Biochemist: The target is an HPt domain-containing protein from Christensenella, possibly just one domain of it, and the binder is an antibody Fv.

Target sequence: MNREKLIAAGIDYDDGLKRMSGNEALYEKFLIKFLQDDNIHILGKSGQVDTDTVFRAVHTLKGVSATLGIKELAEACDVICKKIRAGETDYELNEVYRRYGNVAQAIEAEVK

Starting Fv: VH: QITLKESGPTLVKPTQTLTLTCTVSGFSLTSYNVHWIRQPPGKALEWLGVIDTNGDAWYNAAFMSRLTITKDNSKNQVVLTMNNMDPVDTATYYCARQFAMQLFFDYWGQGTLVTVSS VL: DIQMTQSPSSLSASVGDRVTITCKASQDIEEDLAWYQQKPGKAPKLLIYDADYRFTGVPDRFSGSGYGTDFTFTISSLQPEDIATYFCQQYYIFPPTFGQGTKLEIK

Structure prediction before any mutation:
Amino acid sequence: MNREKLIAAGIDYDDGLKRMSGNEALYEKFLIKFLQDDNIHILGKSGQVDTDTVFRAVHTLKGVSATLGIKELAEACDVICKKIRAGETDYELNEVYRRYGNVAQAIEAEVK
Amino acid sequence: QITLKESGPTLVKPTQTLTLTCTVSGFSLTSYNVHWIRQPPGKALEWLGVIDTNGDAWYNAAFMSRLTITKDNSKNQVVLTMNNMDPVDTATYYCARQFAMQLFFDYWGQGTLVTVSS
Amino acid sequence: DIQMTQSPSSLSASVGDRVTITCKASQDIEEDLAWYQQKPGKAPKLLIYDADYRFTGVPDRFSGSGYGTDFTFTISSLQPEDIATYFCQQYYIFPPTFGQGTKLEIK
């Protein structure tokens, strides 16, 4: 995969690679698997599911994103986690979707 | 109900090859990564390796020259092969399911003790 | 590899006591820490991940905290069924590594 293109899309490739102990093949496999993560689709149903389900999905997406070096998406997820823990009900997922979309598009472009 | 169960020999002689099978139920090997982890008596758990949903395997560098992990999705089986066994390889061997894309494990097998001795 | 050091290695406490186990990482792992319970002859069970998040079905008396290198696992009111070995695991840097475990006994 092209490191500079992934970084431009919000993937801290060096951090993600460091977490995989320099194993590029393993890291890039995990980036590809990120496209199959169901949590973004669960968040797409946020008006149809309870707050606990939304929280579990966004909390899992936060952890996965952080592990892969997708720091801005992880931070956007953390903001939502904190709002839900504070009892807020009018949080918006727009930033989560935007960050996810940028990352997913960049990964898809690199596997073609 | 999600289950994993390890099976194979409990006694292996030095230099022999160990083959262990993890049989899974309640989830698909096309959807989840499965790992092998062992615990020598009185010591911390050691991560051995993983097989991903596509059948690609990754190993702990300390063991990679001796390890092979394969699977058969249709049989719900993950197979660990470890060559050139030594008494220091005496341990309880576990298979475990990976949680999402993070390297921790939501369901484990009960483990199987493998003793390596003459 | 990141070393995980647990303390104490064993611990004896009475029913109803507050129990605290610590786990120290050899380097910063942020919050990428899991806690497991293993009863003799049984499969390990995931209790906590992301340092403080309880896994599904885990009773409220189990909790975790920490960030960076120093982590704490707490049982707020010890129950007889909590006899087990407890161990931590980091998943910040590959390969995942484990603490040596803390054996908890009731007395």
């Amino acid at each position: 995969m092209n490191r500079e293109k992934l970084i431009a899309a919000g993937i801290d490739y060096d951090d993600g690679l460091k977490r995989m102990s320099g194993n590029e093949a393993l890291y890039e496999k995990f980036l590809i698997k990120f496209l199959q993560d169901d949590n973004i689709h669960i968040l797409g149903k946020s008006g149809q599911v309870d707050t606990d389900t939304v929280f579990r999905a966004v909390h899992t997406l936060k952890g996965v994103s952080a592990t892969l070096g997708i720091k801005e998406l992880a931070e956007a997820c953390d903001v939502i986690c904190k709002k839900i823990r504070a009892g807020e009900t009018d949080y918006e997922l727009n930033e989560v979707y935007r960050r996810y979309g940028n990352v997913a598009q960049a990964i898809e472009a690199e596997v073609k | 109900q999600i289950t994993l169960k390890e099976s194979g020999p409990t006694l292996v002689k030095p230099t022999q090859t160990l083959t262990l099978t993890c049989t899974v139920s309640g989830f698909s090997l096309t959807s989840y990564n499965v790992h092998w982890i062992r615990q020598p008596p009185g010591k911390a758990l050691e991560w051995l390796g993983v097989i991903d949903t596509n059948g690609d395997a990754w190993y702990n560098a300390a063991f990679m020259s001796r390890l092979t992990i394969t699977k058969d999705n249709s049989k719900n089986q993950v197979v660990l092969t470890m060559n050139n066994m030594d008494p220091v390889d005496t341990a309880t061997y576990y298979c475990a399911r990976q949680f999402a894309m993070q390297l921790f494990f939501d369901y484990w097998g009960q483990g199987t003790l493998v003793t390596v001795s003459s | 590899d990141i070393q995980m050091t647990q303390s104490p290695s064993s611990l004896s406490a009475s029913v109803g006591d507050r129990v605290t186990i610590t786990c120290k990482a050899s380097q910063d792992i942020e919050e990428d820490l899991a806690w497991y319970q293993q009863k003799p002859g049984k499969a390990p069970k995931l209790l906590i991940y992301d340092a403080d998040y309880r896994f599904t079905g885990v009773p409220d008396r189990f909790s975790g905290s920490g960030y960076g290198t120093d982590f704490t696992f707490t049982i707020s009111s010890l129950q007889p069924e909590d006899i087990a070995t407890y161990f931590c695991q980091q998943y910040y840097i590959f390969p995942p590594t484990f603490g040596q475990g803390t054996k908890l006994e009731i007395k």

Where does the antibody sit?

Structural biologist: On a mostly helical surface, where basic residues such as R19, K29, K33, K62 and R85 accompany nonpolar ones such as L26, F30, F55 and V64. All structures and effects on binding here come from prediction, not from laboratory measurement. Target residues have no prefix, while H: and L: mark the antibody's heavy and light chains, each numbered sequentially.

Biochemist: What happens with H:W58->L, in CDR-H2?

Structural biologist: It ranks lower than the start. The tryptophan lies against A25, L26 and K29, and with leucine the complex cannot be placed reliably. A smaller side chain probably cannot cover the surface that the broad indole ring does.

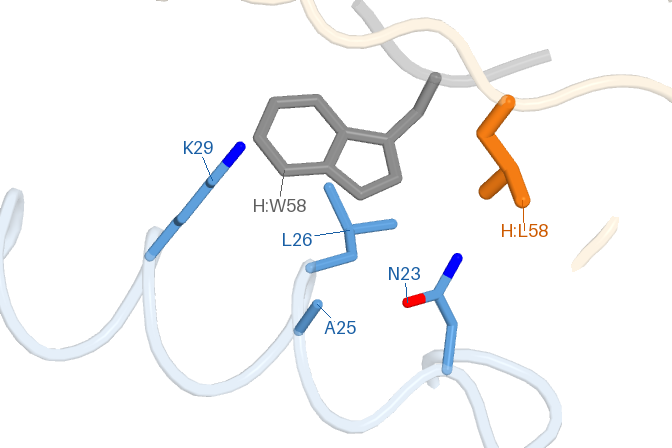
The swap H:W58->L beside A25, L26 and K29, with the old side chain gray, the new one orange and target residues blue. These views use one predicted model apiece and draw its polar contacts as dashes; the text goes by what most predictions agree on, which may be fewer bonds.

Biochemist: And H:Q102->A, in CDR-H3?

Structural biologist: That is computed to be strongly unfavorable. Glutamine rests on G63 and V64, while the alanine variant has no dependable binding geometry. Glycine leaves room on a helix surface, and alanine may be too short to fill it.

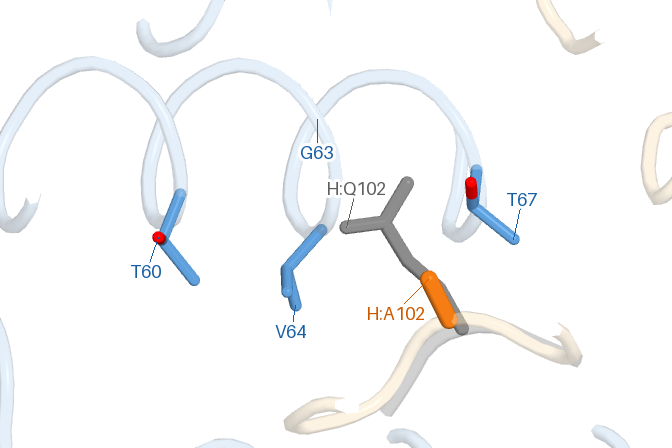
H:Q102->A, shown with G63 and V64.

Biochemist: How does H:D52->G fare in CDR-H2?

Structural biologist: It ranks far lower. The aspartate only grazes K29, so direct contact hardly explains why the modelled complex becomes uncertain. Losing a negative charge near that lysine could matter, as could glycine loosening the loop.

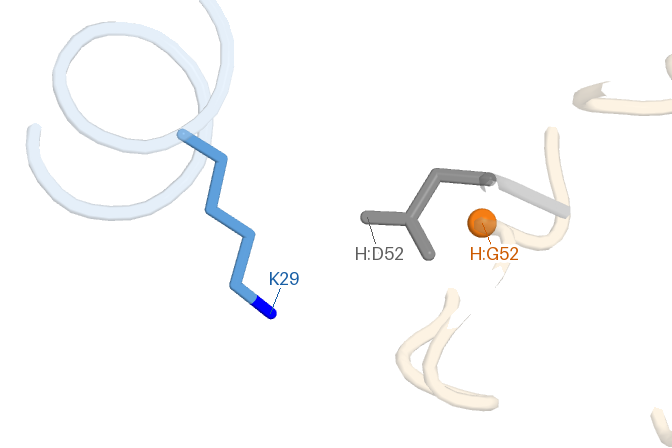
H:D52->G near K29.

Biochemist: What about the light chain's L:D52->W, in CDR-L2?

Structural biologist: The calculation strongly disfavors it. This aspartate forms a salt bridge with R85, and no trustworthy arrangement emerges with tryptophan. The likely costs are the missing charge pair and the added bulk.

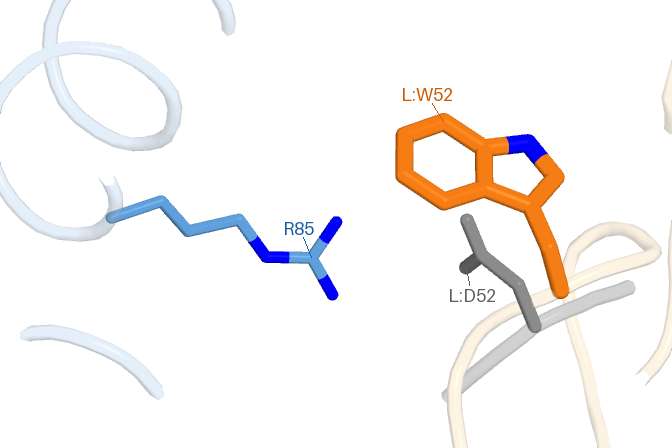
L:D52->W next to R85.

Biochemist: And L:E30->W, in CDR-L1?

Structural biologist: It ranks far below the start. L:E30 joins L:D32 in pairing with the positive charge of R19. The variant's placement is uncertain, but a neutral ring cannot supply that salt bridge, which may explain the drop.

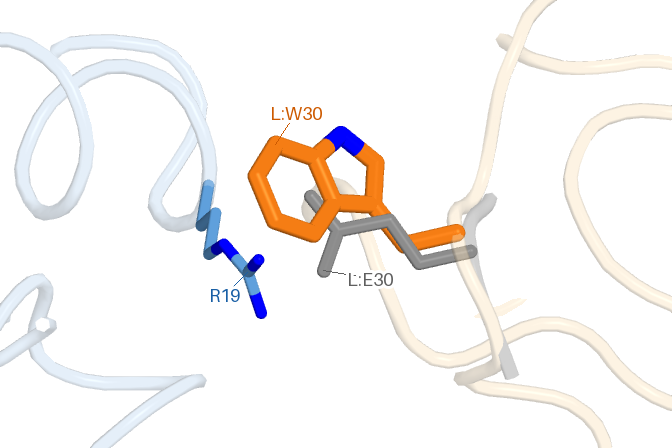
L:E30->W next to R19.

Biochemist: What does L:Y53->Q do in CDR-L2?

Structural biologist: It is computed to be very unfavorable. Tyrosine leans on the target's F55 and H59, whereas the glutamine variant yields no reliable complex. A flexible polar side chain seems a poor partner for those rings.

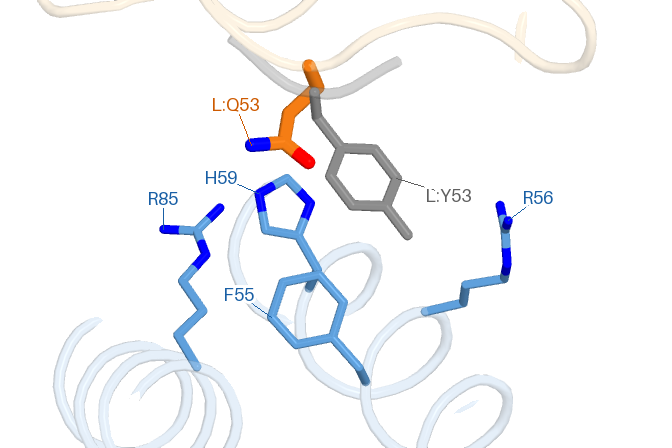
L:Y53->Q with F55, R56, H59 and R85.

Biochemist: And L:Y53->E at the same position?

Structural biologist: It ranks lower than the start, though the drop is smaller than with glutamine. The ring that meets F55 and H59 is again gone, and the geometry is unresolved. Nearby R56 and R85 might make a negative charge more tolerable, but that is conjecture.

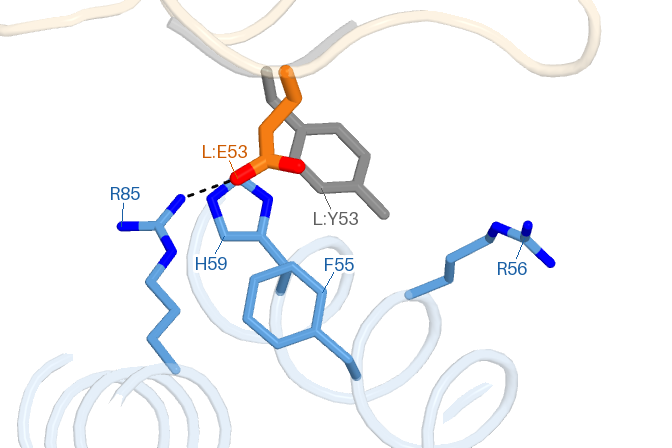
L:Y53->E with F55, R56, H59 and R85.

Biochemist: How about L:Y92->K, in CDR-L3?

Structural biologist: That swap is heavily disfavored. Tyrosine lies along R19, and the prediction cannot settle on a complex for lysine. Plausibly it removes a flat packing surface while bringing a positive charge close to the arginine.

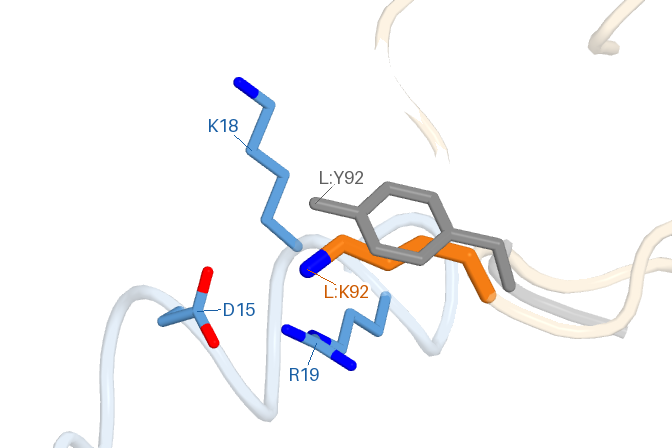
L:Y92->K near D15, K18 and R19.

Biochemist: What does L:Y53->F give?

Structural biologist: It ranks far higher and replaces the start as the running best. Phenylalanine keeps the contacts with F55 and H59 and also reaches R56, while neighboring L:R54 gains a backbone hydrogen bond with R56. Only a hydroxyl is removed, which suggests that this group is costly to bury or keeps the ring from seating closely.

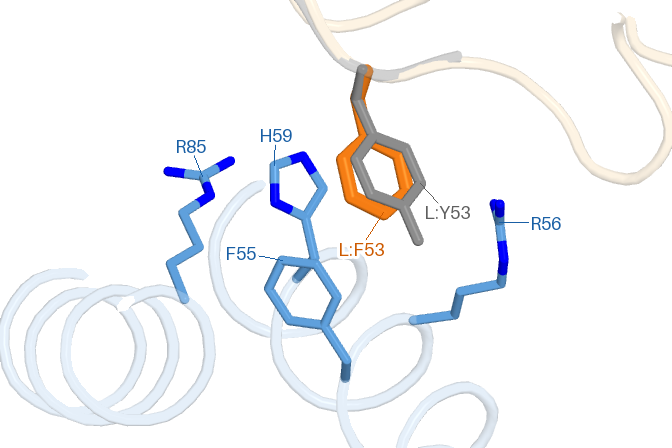
L:Y53->F among F55, R56, H59 and R85.

Biochemist: With that carried forward, what about L:F55->L in the same loop?

Structural biologist: It is computed to be unfavorable. Both side chains only brush R56. L:T56 gains a hydrogen bond to R56 and L:F94 gains packing against S21, so the contacts do not account for the decline.

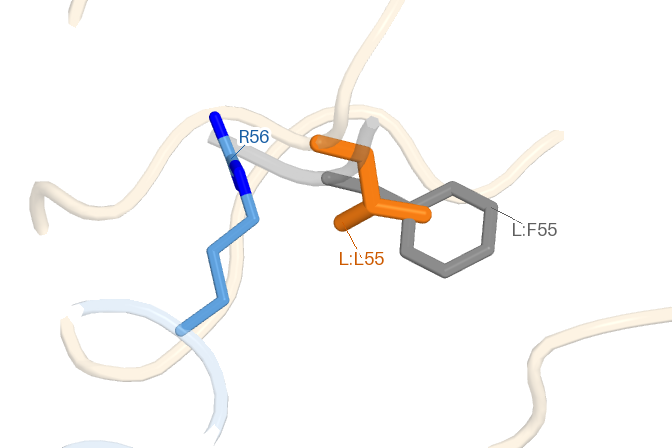
L:F55->L beside R56.

Biochemist: And L:F53->S?

Structural biologist: It ranks far lower than the running best. Phenylalanine spans F55, R56 and H59, and with serine the antibody has no well-defined position. Being small and polar, serine presumably leaves that patch uncovered.

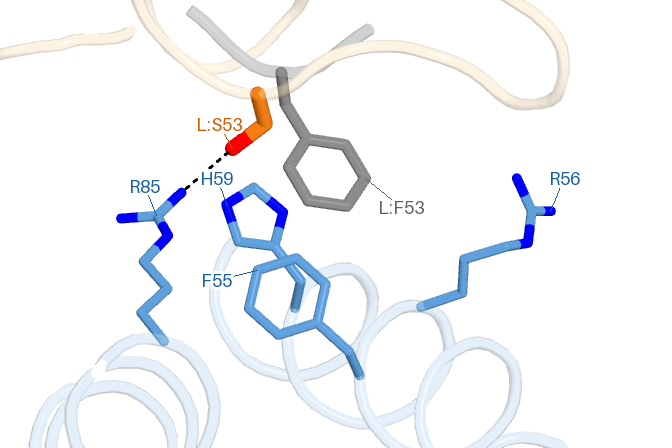
L:F53->S, shown with F55, R56 and H59.

Biochemist: Back in CDR-H3, how does H:Q102->L do?

Structural biologist: It ranks about the same, so glutamine stays. Leucine sits on G63 and V64 as glutamine does. Elsewhere, L:D50 gains a salt bridge with K62, and H:W58 loses touch with N23 and A25. Taken with the alanine variant, this suggests that filling the space matters more than having an amide.

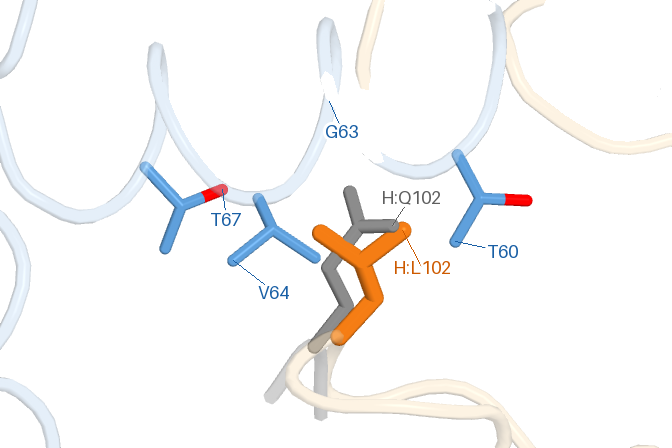
H:Q102->L beside G63 and V64.

Biochemist: What about H:F99->Q, also in CDR-H3?

Structural biologist: The calculation disfavors it. Phenylalanine presses against T60, whereas glutamine makes no consistent contact with the target. A rigid ring probably holds that position more readily than a flexible polar chain.

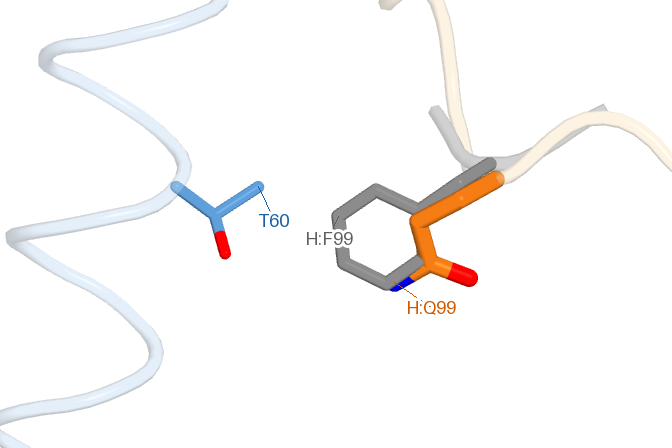
H:F99->Q next to T60.

Biochemist: And H:M101->L, further along that loop?

Structural biologist: It is computed to be favorable and joins L:F53 in the running best. Methionine touches K33, D37 and V64. Leucine keeps K33 and V64 but exchanges D37 for F30 and F34, so its branched shape appears to suit this nonpolar patch. L:I93 also gains packing against K18, and L:F94 against S21, while H:W58 loses N23 and A25.

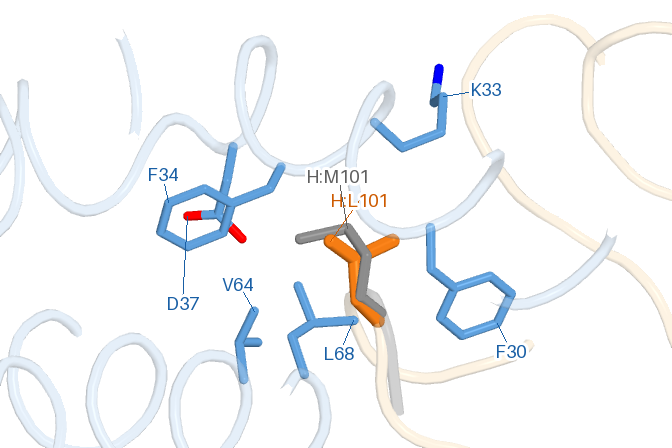
H:M101->L among F30, K33, F34, D37 and V64.

Biochemist: On that background, what does H:F99->Y do?

Structural biologist: The ranking is essentially unchanged, and phenylalanine is retained. Tyrosine preserves the packing against T60 and adds a hydrogen bond to it, and H:W58 regains A25. The new bond may only repay the cost of taking the hydroxyl out of water.

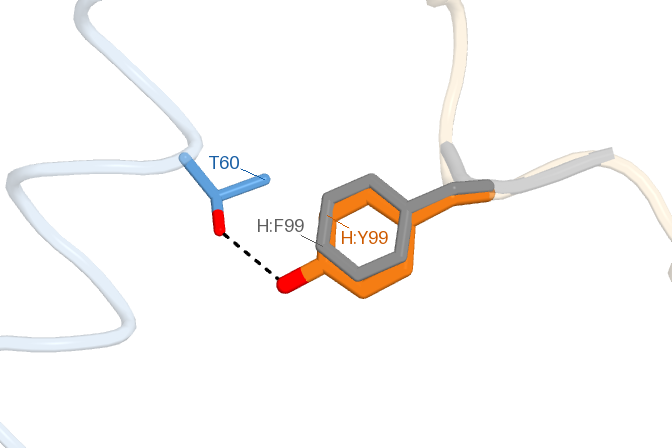
H:F99->Y next to T60.

Biochemist: And H:F99->T?

Structural biologist: It ranks lower. Threonine loses T60 and finds no lasting partner. The packing of L:I93 against K18 and L:F94 against S21 also goes, although H:S31 gains a backbone hydrogen bond with K33, H:D52 meets K29 and H:L101 reaches D37. Together, the swaps here suggest that an aromatic ring provides the reach to T60.

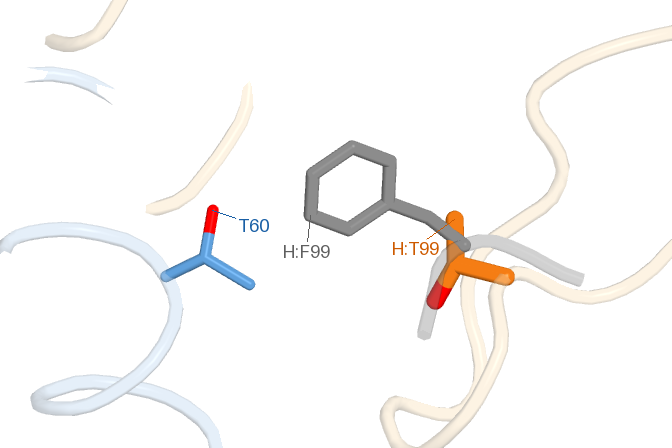
H:F99->T, shown with T60.

Biochemist: How does H:N54->D fare in CDR-H2?

Structural biologist: The calculation favors it, and it becomes the running best. Asparagine scarcely reaches K29, while aspartate forms salt bridges with K29 and K33. H:W58 also recovers its contact with A25. The side chains are nearly the same size, so the negative charge facing those lysines is the likely cause.

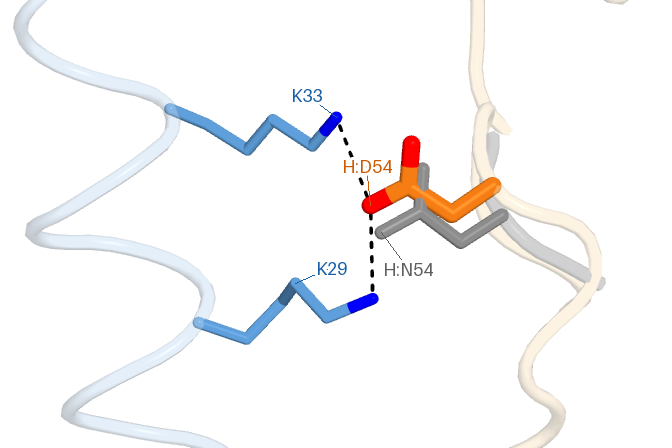
H:N54->D beside K29 and K33.

Biochemist: What about L:F53->I?

Structural biologist: It ranks about level with the running best, which keeps phenylalanine. Isoleucine covers F55 and H59 but not R56. L:Y49 gains a hydrogen bond to R56 and L:D50 settles against H59, while H:Q102 loses a hydrogen bond to the G63 backbone and L:I93 loses K18. Across the variants at this position, nonpolar bulk seems more important than aromaticity.

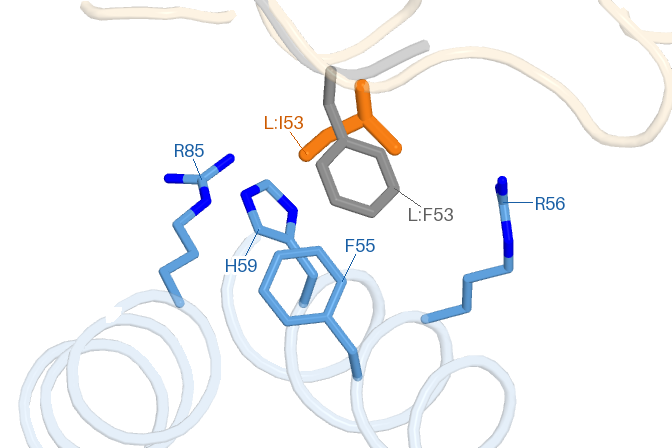
L:F53->I with F55, R56, H59 and R85.

Biochemist: Which design comes out best overall?

Structural biologist: The one carrying L:Y53->F/H:M101->L/H:N54->D. It ranks far higher than the start, and its interface is predicted with confidence.

Its sequence: VH: QITLKESGPTLVKPTQTLTLTCTVSGFSLTSYNVHWIRQPPGKALEWLGVIDTDGDAWYNAAFMSRLTITKDNSKNQVVLTMNNMDPVDTATYYCARQFALQLFFDYWGQGTLVTVSS VL: DIQMTQSPSSLSASVGDRVTITCKASQDIEEDLAWYQQKPGKAPKLLIYDADFRFTGVPDRFSGSGYGTDFTFTISSLQPEDIATYFCQQYYIFPPTFGQGTKLEIK

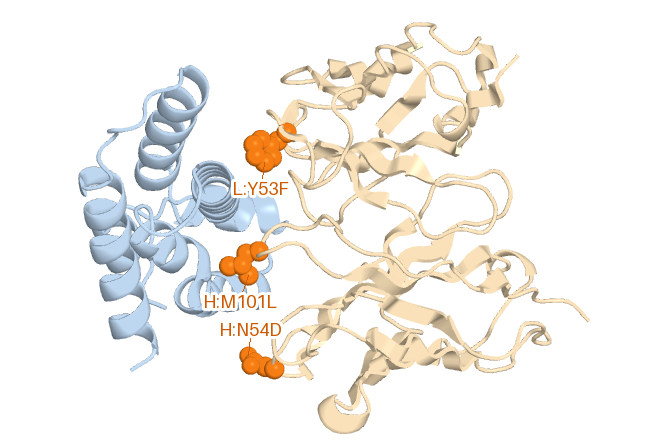
The whole final complex, with the target pale blue, the antibody pale orange and the side chains from L:Y53->F/H:M101->L/H:N54->D as orange spheres.

Biochemist: So what does this target want from a binder?

Structural biologist: The predictions favor well-fitted nonpolar side chains on its helices, together with acidic ones facing its lysines and arginines. The patch around F55 and H59 prefers phenylalanine or isoleucine at L:53, and the one formed by F30, F34 and V64 prefers leucine to methionine at H:101. An aromatic ring at H:99 suits T60, glutamine or leucine at H:102 covers G63 and V64, and tryptophan at H:58 spans A25, L26 and K29.

For charge, they favor aspartates at H:52 and H:54 by the K29 and K33 pair, and glutamate at L:30 facing R19, with L:Y92 alongside. Aspartate is also preferred to tryptophan at L:52, although its salt bridge with R85 is not among the final modelled contacts. H:T53, H:D56, H:L103, L:E31, L:D32 and L:F94 take part in the interface too, but no variant tests them.

The calculations disfavor trading the tested acids for tryptophan or glycine, placing lysine beside R19, and putting polar side chains at L:53. They also disfavor shrinking H:102 to alanine and giving up the rings at H:58, H:99 or L:55. An added hydrogen bond or salt bridge does not always raise the ranking, so each is best judged together with the packing around it.